A site made of loops poses an awkward chemical problem: a binder must cover scattered nonpolar side chains while finding partners for polar groups that would otherwise bond with water. The target here, a blue (type 1) copper domain-containing protein from Dokdonella, presents such a site.

Target sequence: MKTRIALLAASLLAPACVWAANHNVTVGGSAGNVFTPSSLDVQVGDTVTFSNAGGFHNVASTNQDPGAGFTFRCAVDCTSDNAGSNASWTAVITIPASAGHADIPYLCEVHGQQMSGVLRVTNPVSLQSFSID

Starting design, a helical minibinder of 77 residues: NEELEKMIEIFEKYEDEFEKIITNEKEKQILEDLTDMMLFYKKEEKKGMSEKKVEKLSKEFREQLDKMIKIYLEKKA

The binder's helix 2 lies against target F56, V110 and H111, while helix 3 follows the target loop from S80 to N86. Every structure and outcome here comes from computation, with nothing measured at the bench. Each round starts from the best design so far, and only improvements are carried forward.

## Round 1: E44Q

Binder E44, on helix 2, forms a salt bridge with target R73. The predicted binding change for E44Q is a decrease. The variant cannot be placed reliably, so the cause is uncertain, but a neutral amide would forfeit the charge attraction to arginine.

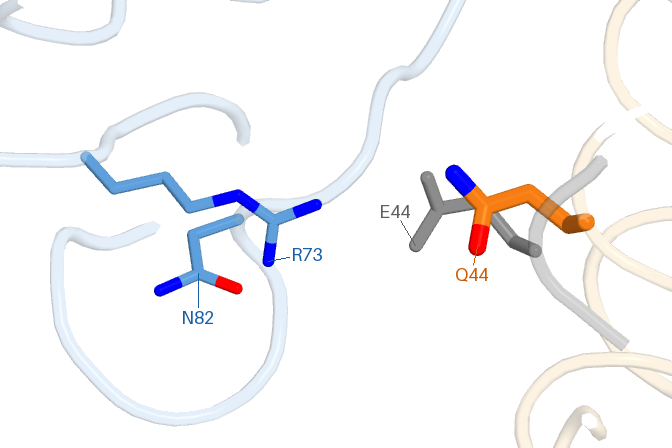
E44Q beside target R73 and N82, with the old side chain gray, the new one orange and target residues blue. Only one of the repeated predictions is pictured each time, with dashes for its possible hydrogen bonds; the text counts only contacts that most of the models share.

## Round 2: Q29R+E32R+F40D+K53H

On helix 2, Q29 and E32 graze target G55 and N33, respectively, and F40 rests against target F56, N82, A83 and V110. On helix 3, K53 meets target S80, D81 and A83. All told, the variant is predicted to bind far more weakly. No trustworthy pose emerges. A carboxylate in a largely nonpolar patch may be costly, but the substitutions cannot be judged separately.

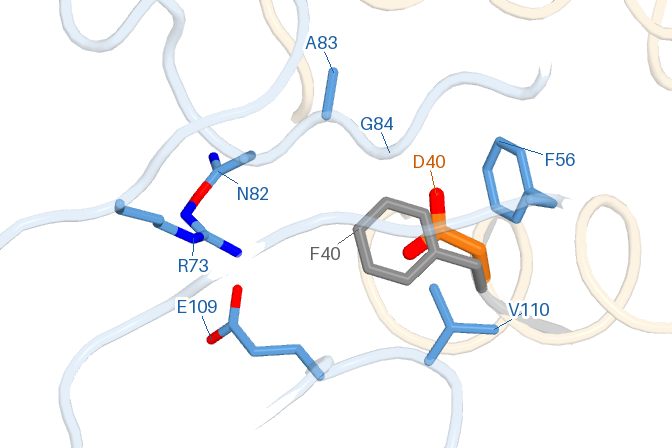
F40D, overlaid on the earlier pose, near target F56, A83 and V110.

## Round 3: K53S

Binder K53 hydrogen-bonds to target S80 and lies against S80, D81 and A83. With serine here, modelled affinity is sharply up. S53 bonds to the backbone of target D81, suggesting that a small polar group fits this loop better than a long cation. K53S is kept.

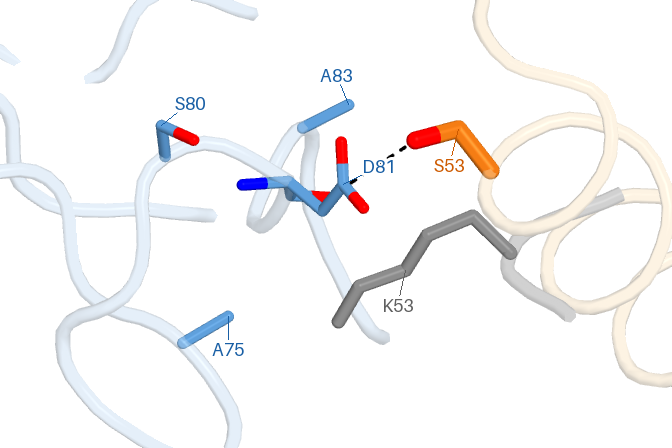
K53S beside target S80, D81 and A83.

## Round 4: K46P

Binder K46, on helix 2, has no lasting contact with the target. The computed change in binding for K46P is negligible. Proline makes no steady contact either; although it often disrupts helices, it appears tolerated here. The substitution is not kept.

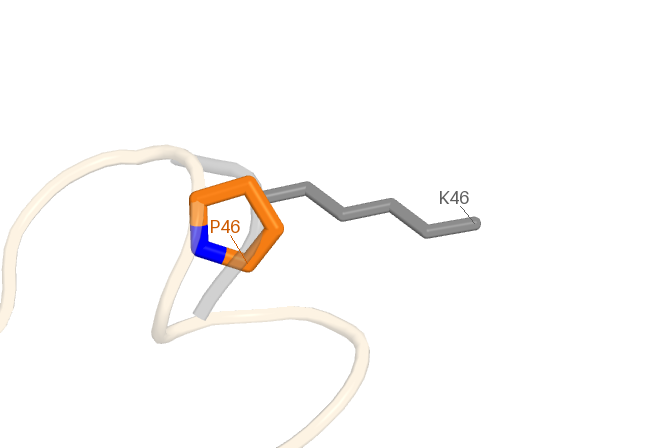
K46P, with no target residue near enough to draw.

## Round 5: K43N

Binder K43 reaches from helix 2 to hydrogen-bond with the backbone of target E109. Overall, the K43N variant is expected to bind more weakly. Asparagine holds no steady contact, probably because it is too short to span the gap.

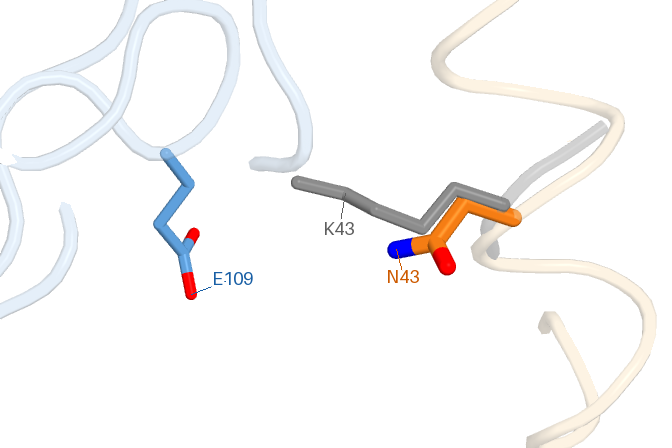
K43N beside target E109.

## Round 6: M37F

Binder M37, on helix 2, lies against target F56 and N86. For M37F, predicted affinity is steeply down. The new ring touches target F56 but not N86, and binder D36 loses its own contact with F56. A rigid ring may fit poorly where flexible methionine can adapt.

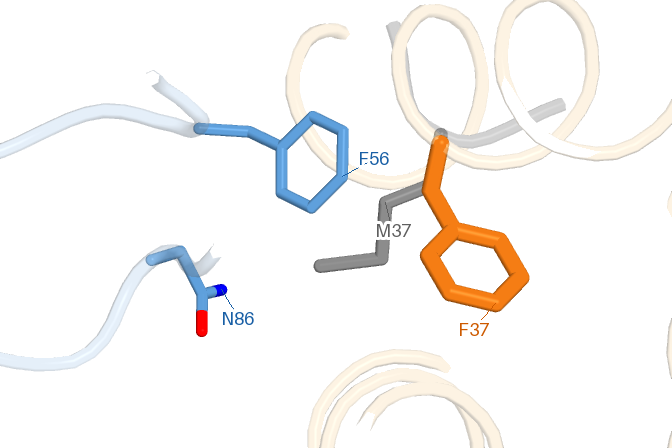
M37F beside target F56 and N86.

## Round 7: K56R

Binder K56, on helix 3, hydrogen-bonds to target N82. The predicted effect of K56R on binding is an increase. Arginine rests on target V76 and bonds to the backbone of G84, so its broad guanidinium group plausibly offers both packing surface and well-placed donors. K56R joins K53S in the best design so far.

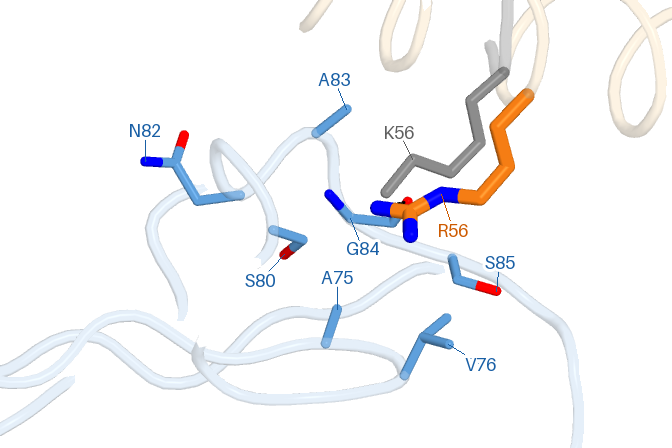
K56R near target V76, N82 and G84.

## Round 8: F40A

Binder F40 now covers target F56, A83, E109 and V110. On balance, the F40A variant binds about as well in the prediction, and it is not kept. Alanine retains only target F56, while binder M37 loses target N86 and binder K43 its backbone bond. Binder E44 settles against target A83, which may partly compensate, but the contacts do not fully explain the tolerance.

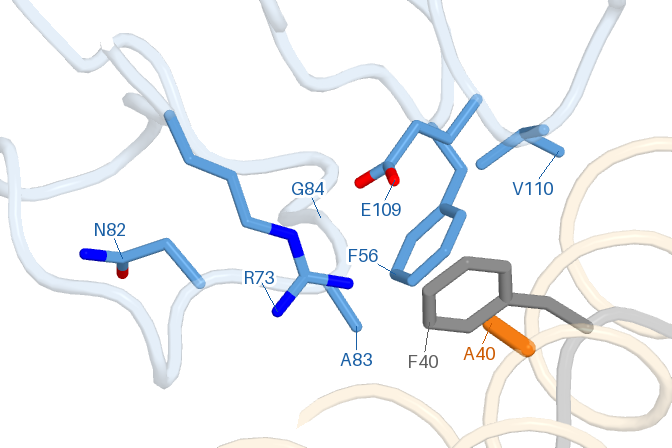
F40A near target F56, A83, E109 and V110.

## Round 9: S53K

Binder S53 hydrogen-bonds to target D81, and S53K restores the original lysine. Computed affinity is down. Lysine touches target D81 and A83 but brings its positive charge near target R73. Binder E44 loses its salt bridge to that arginine, and binder R56 leaves target V76. Repulsion and crowding are likely causes, consistent with round 3.

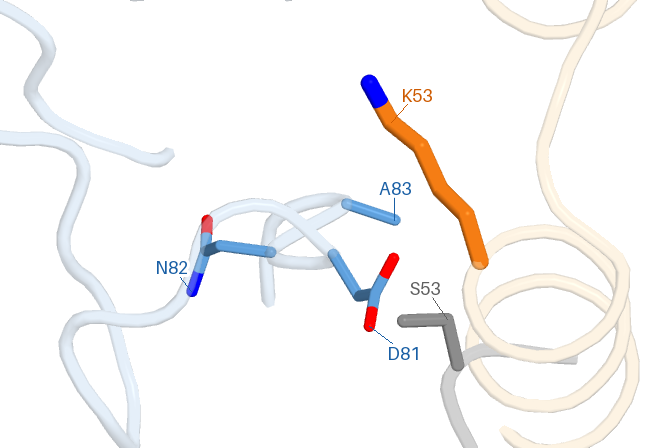
S53K beside target D81, N82 and A83.

## Round 10: S50H

S50, in a binder loop, hydrogen-bonds to target D81 through both backbone and side chain. Predicted binding shows essentially no change with S50H. Histidine only brushes target S80, which suggests that those bonds add little net stability. Serine stays.

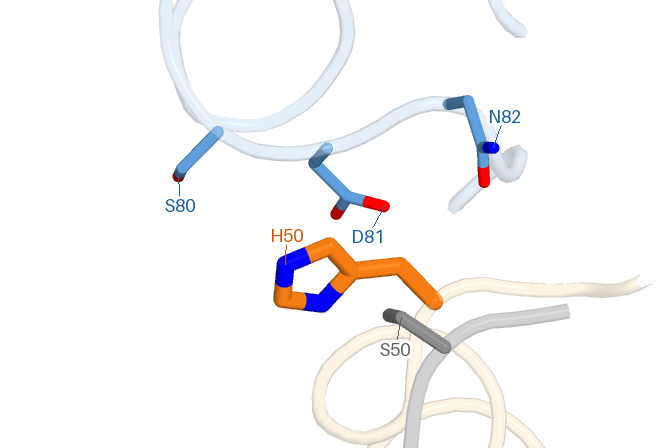
S50H near target S80, D81 and N82.

## Round 11: D16P+K43R+S50T+E55K

Binder K43 bonds to the backbone of target E109, and binder S50 to target D81. D16 on helix 1 and E55 on helix 3 have no regular target partner. Taken together, the substitutions are predicted to strengthen binding, and all are carried forward.

Binder R43 bonds to the backbones of both target E109 and V110, while P16, T50 and K55 make no steady contact. Binder K52 now engages target S80 and D81, although binder M37, E44 and S53 lose their links to target N86, R73 and D81, respectively. Arginine's extra donors may help, but no single substitution can be credited.

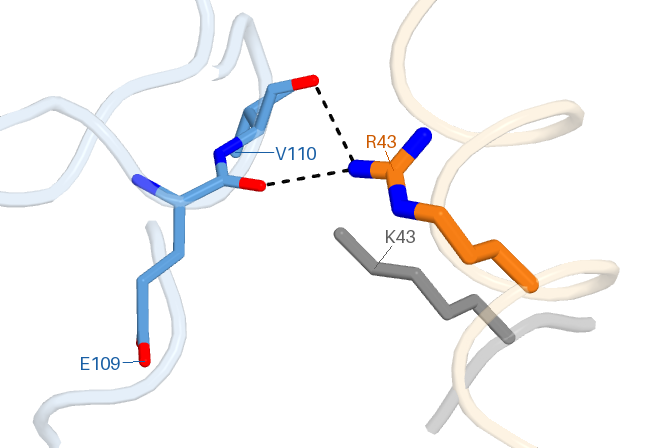
K43R beside target E109 and V110.

## Round 12: D36Y+R43F+R56F+L57M

On helix 2, D36 hydrogen-bonds to target H111, and R43 to the target backbone at E109 and V110. On helix 3, R56 touches target V76 and now forms a salt bridge with target D81, while L57 rests on target F56. Modelled affinity falls steeply. No dependable pose is found, though replacing charged bonding groups with aromatic rings could remove much of the polar complementarity.

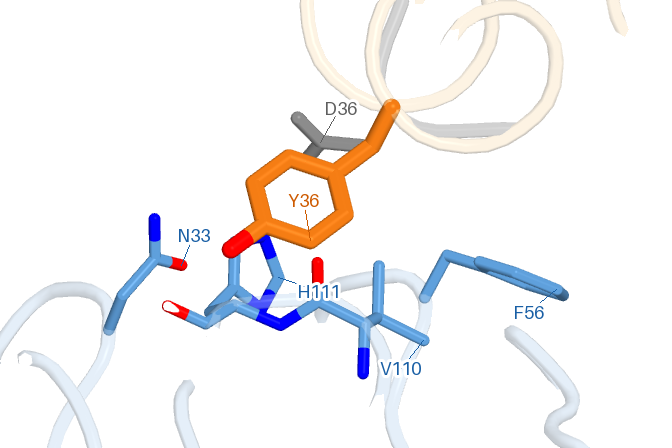
D36Y, overlaid on the earlier pose, near target F56, V110 and H111.

## Round 13: F40D+S53N+L57V+Q64V

Binder F40 and L57 both lie against target F56. On helix 3, S53 skims target S80 and A83, and Q64 skims target N86. The computed binding change is a large decrease.

Binder D40 still meets target F56 and V110, but N53, V57 and V64 make only glancing contacts. Binder D33 loses its hydrogen bonds to target F56 and N86, and binder R43 its bond to target E109. Adding charge and thinning the nonpolar cover around target F56 is a plausible cause, which this combination cannot isolate.

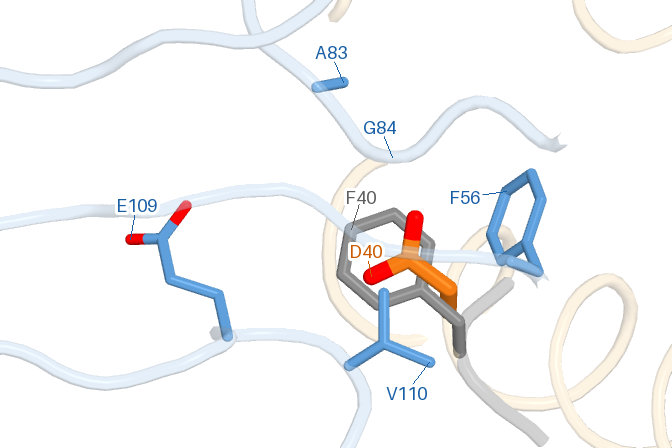
F40D near target F56, A83 and V110.

## Round 14: D33Q+D36Y+F40Y+K52Y

Binder D33, on helix 2, hydrogen-bonds to target N86 and the backbone of target F56. Binder D36 bonds to target H111, binder F40 covers the patch around target V110, and binder K52 bonds to target S80. All told, the variant is expected to bind far more weakly. Its placement is too uncertain to read contacts from; the lost carboxylates and added bulk might both contribute.

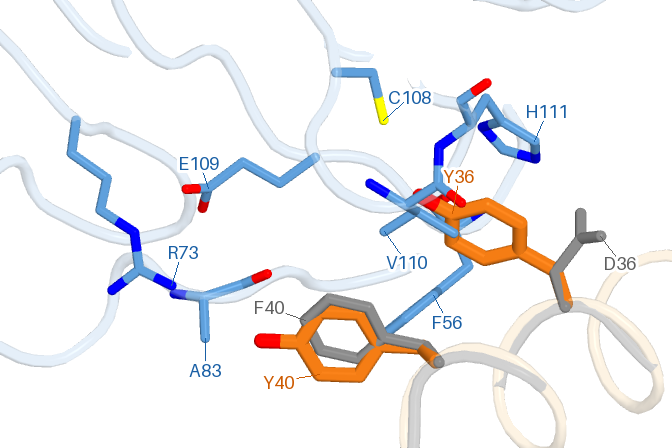
F40Y and D36Y, overlaid on the earlier pose, near target F56, V110 and H111.

## Round 15: F40L

Binder F40 spreads its ring over target F56, A83, E109 and V110. With leucine, predicted affinity is sharply down. Only the contact with target F56 survives, and bonds rearrange around target S80. Lost packing alone is an incomplete explanation, since smaller alanine is tolerated in round 8. Leucine's branched shape may matter, or the substitutions adopted since then may make the ring more important.

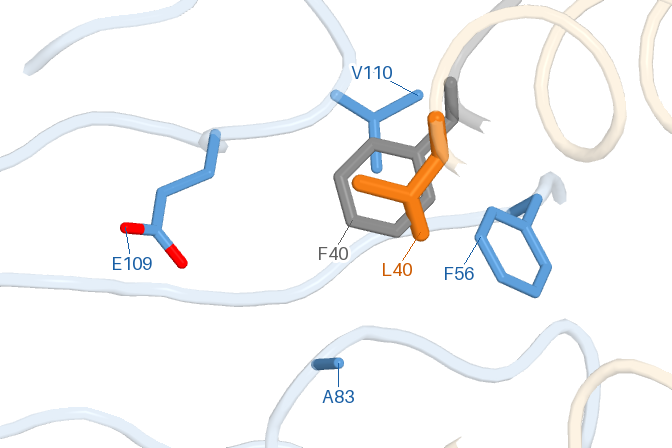
F40L near target F56, A83, E109 and V110.

## Round 16: E2K+P16D+R56L+D66T

Binder R56 rests on target V76 and pairs with target D81. E2 and P16 on helix 1, and D66 on helix 3, lack steady target contacts. The modelled change in binding is a decrease. Binder L56 only grazes target V76, G84 and S85, the other new residues stay disengaged, and binder K52 loses its packing. The missing salt bridge is a reasonable suspect, though the other substitutions may contribute.

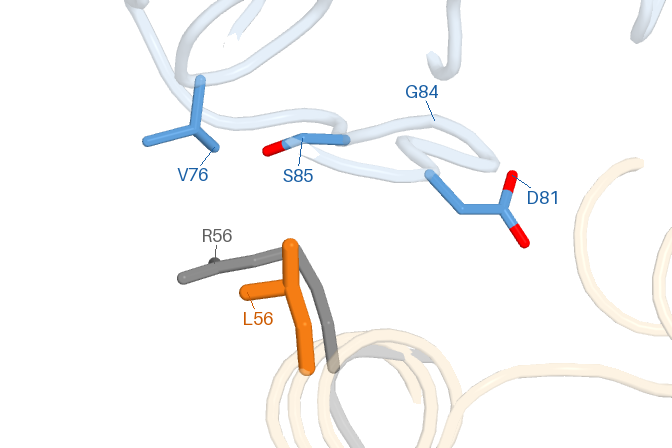
R56L near target V76, D81, G84 and S85.

## Round 17: D33F

Binder D33 sits against target G55 and hydrogen-bonds to target N86 and the F56 backbone. In sum, the D33F variant is predicted to bind much more weakly. Phenylalanine keeps only the contact with target G55. Its ring cannot replace those hydrogen bonds, which probably anchor this part of helix 2.

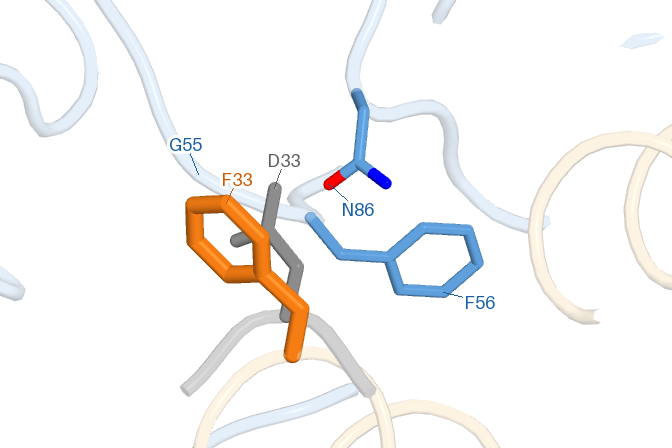
D33F beside target G55, F56 and N86.

## Round 18: D33E+D36P+L57M+E60I

Binder D33 bonds to target F56 and N86, and binder D36 to target H111. On helix 3, L57 touches target F56, and E60 hydrogen-bonds to target S85 and the N86 backbone. Computed affinity drops a long way.

The binder shifts: E33 has no steady partner, P36 lies on target V110 and H111, and M57 and I60 meet target F56 as binder M37 and F40 leave it. Lost hydrogen bonds and a proline within helix 2 may together unsettle the fit.

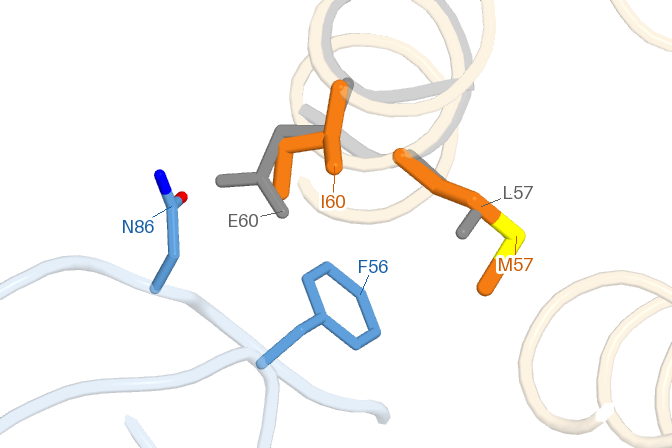
E60I and L57M near target F56 and N86, with the old binder overlaid on the new pose.

## What the site asks of a binder

The best design overall comes from round 11 and carries D16P+K43R+S50T+K53S+E55K+K56R. It is predicted to bind far better than the start, with a confidently modelled interface.

Final sequence: NEELEKMIEIFEKYEPEFEKIITNEKEKQILEDLTDMMLFYKREEKKGMTEKSVKRLSKEFREQLDKMIKIYLEKKA

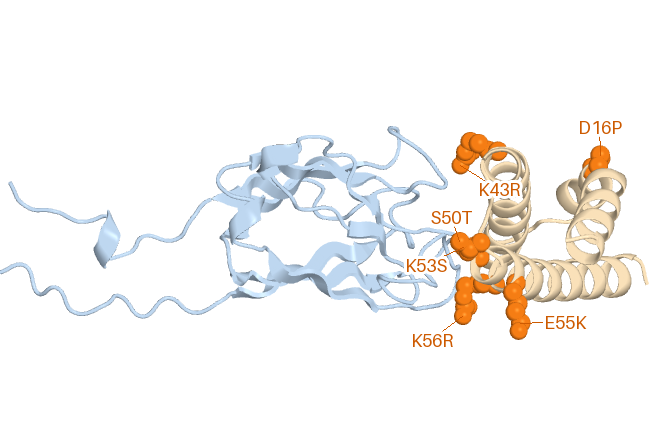
The final complex, with the target pale blue, the binder pale orange and side chains that differ from the start as orange spheres.

The predictions favor nonpolar cover for target F56, supplied by binder M37, F40 and L57. Shape appears to count: phenylalanine at 37 and leucine at 40 fare badly, although alanine at 40 is tolerated in an earlier design.

Around this patch, they favor polar side chains that reach the loops. Binder D33 bonds to target N86 and the F56 backbone, position 43 suits a long donor directed at the target E109 backbone, and arginine at 56 suits the surface by target V76 and D81. Binder D36, K52 and E60 add bonds to target H111, S80 and S85, respectively, though none is tested alone. Serine is preferred at 53.

The predictions argue against lysine at 53, a shortened donor at 43, an aromatic ring at 33 and, at least in the starting design, neutralizing E44.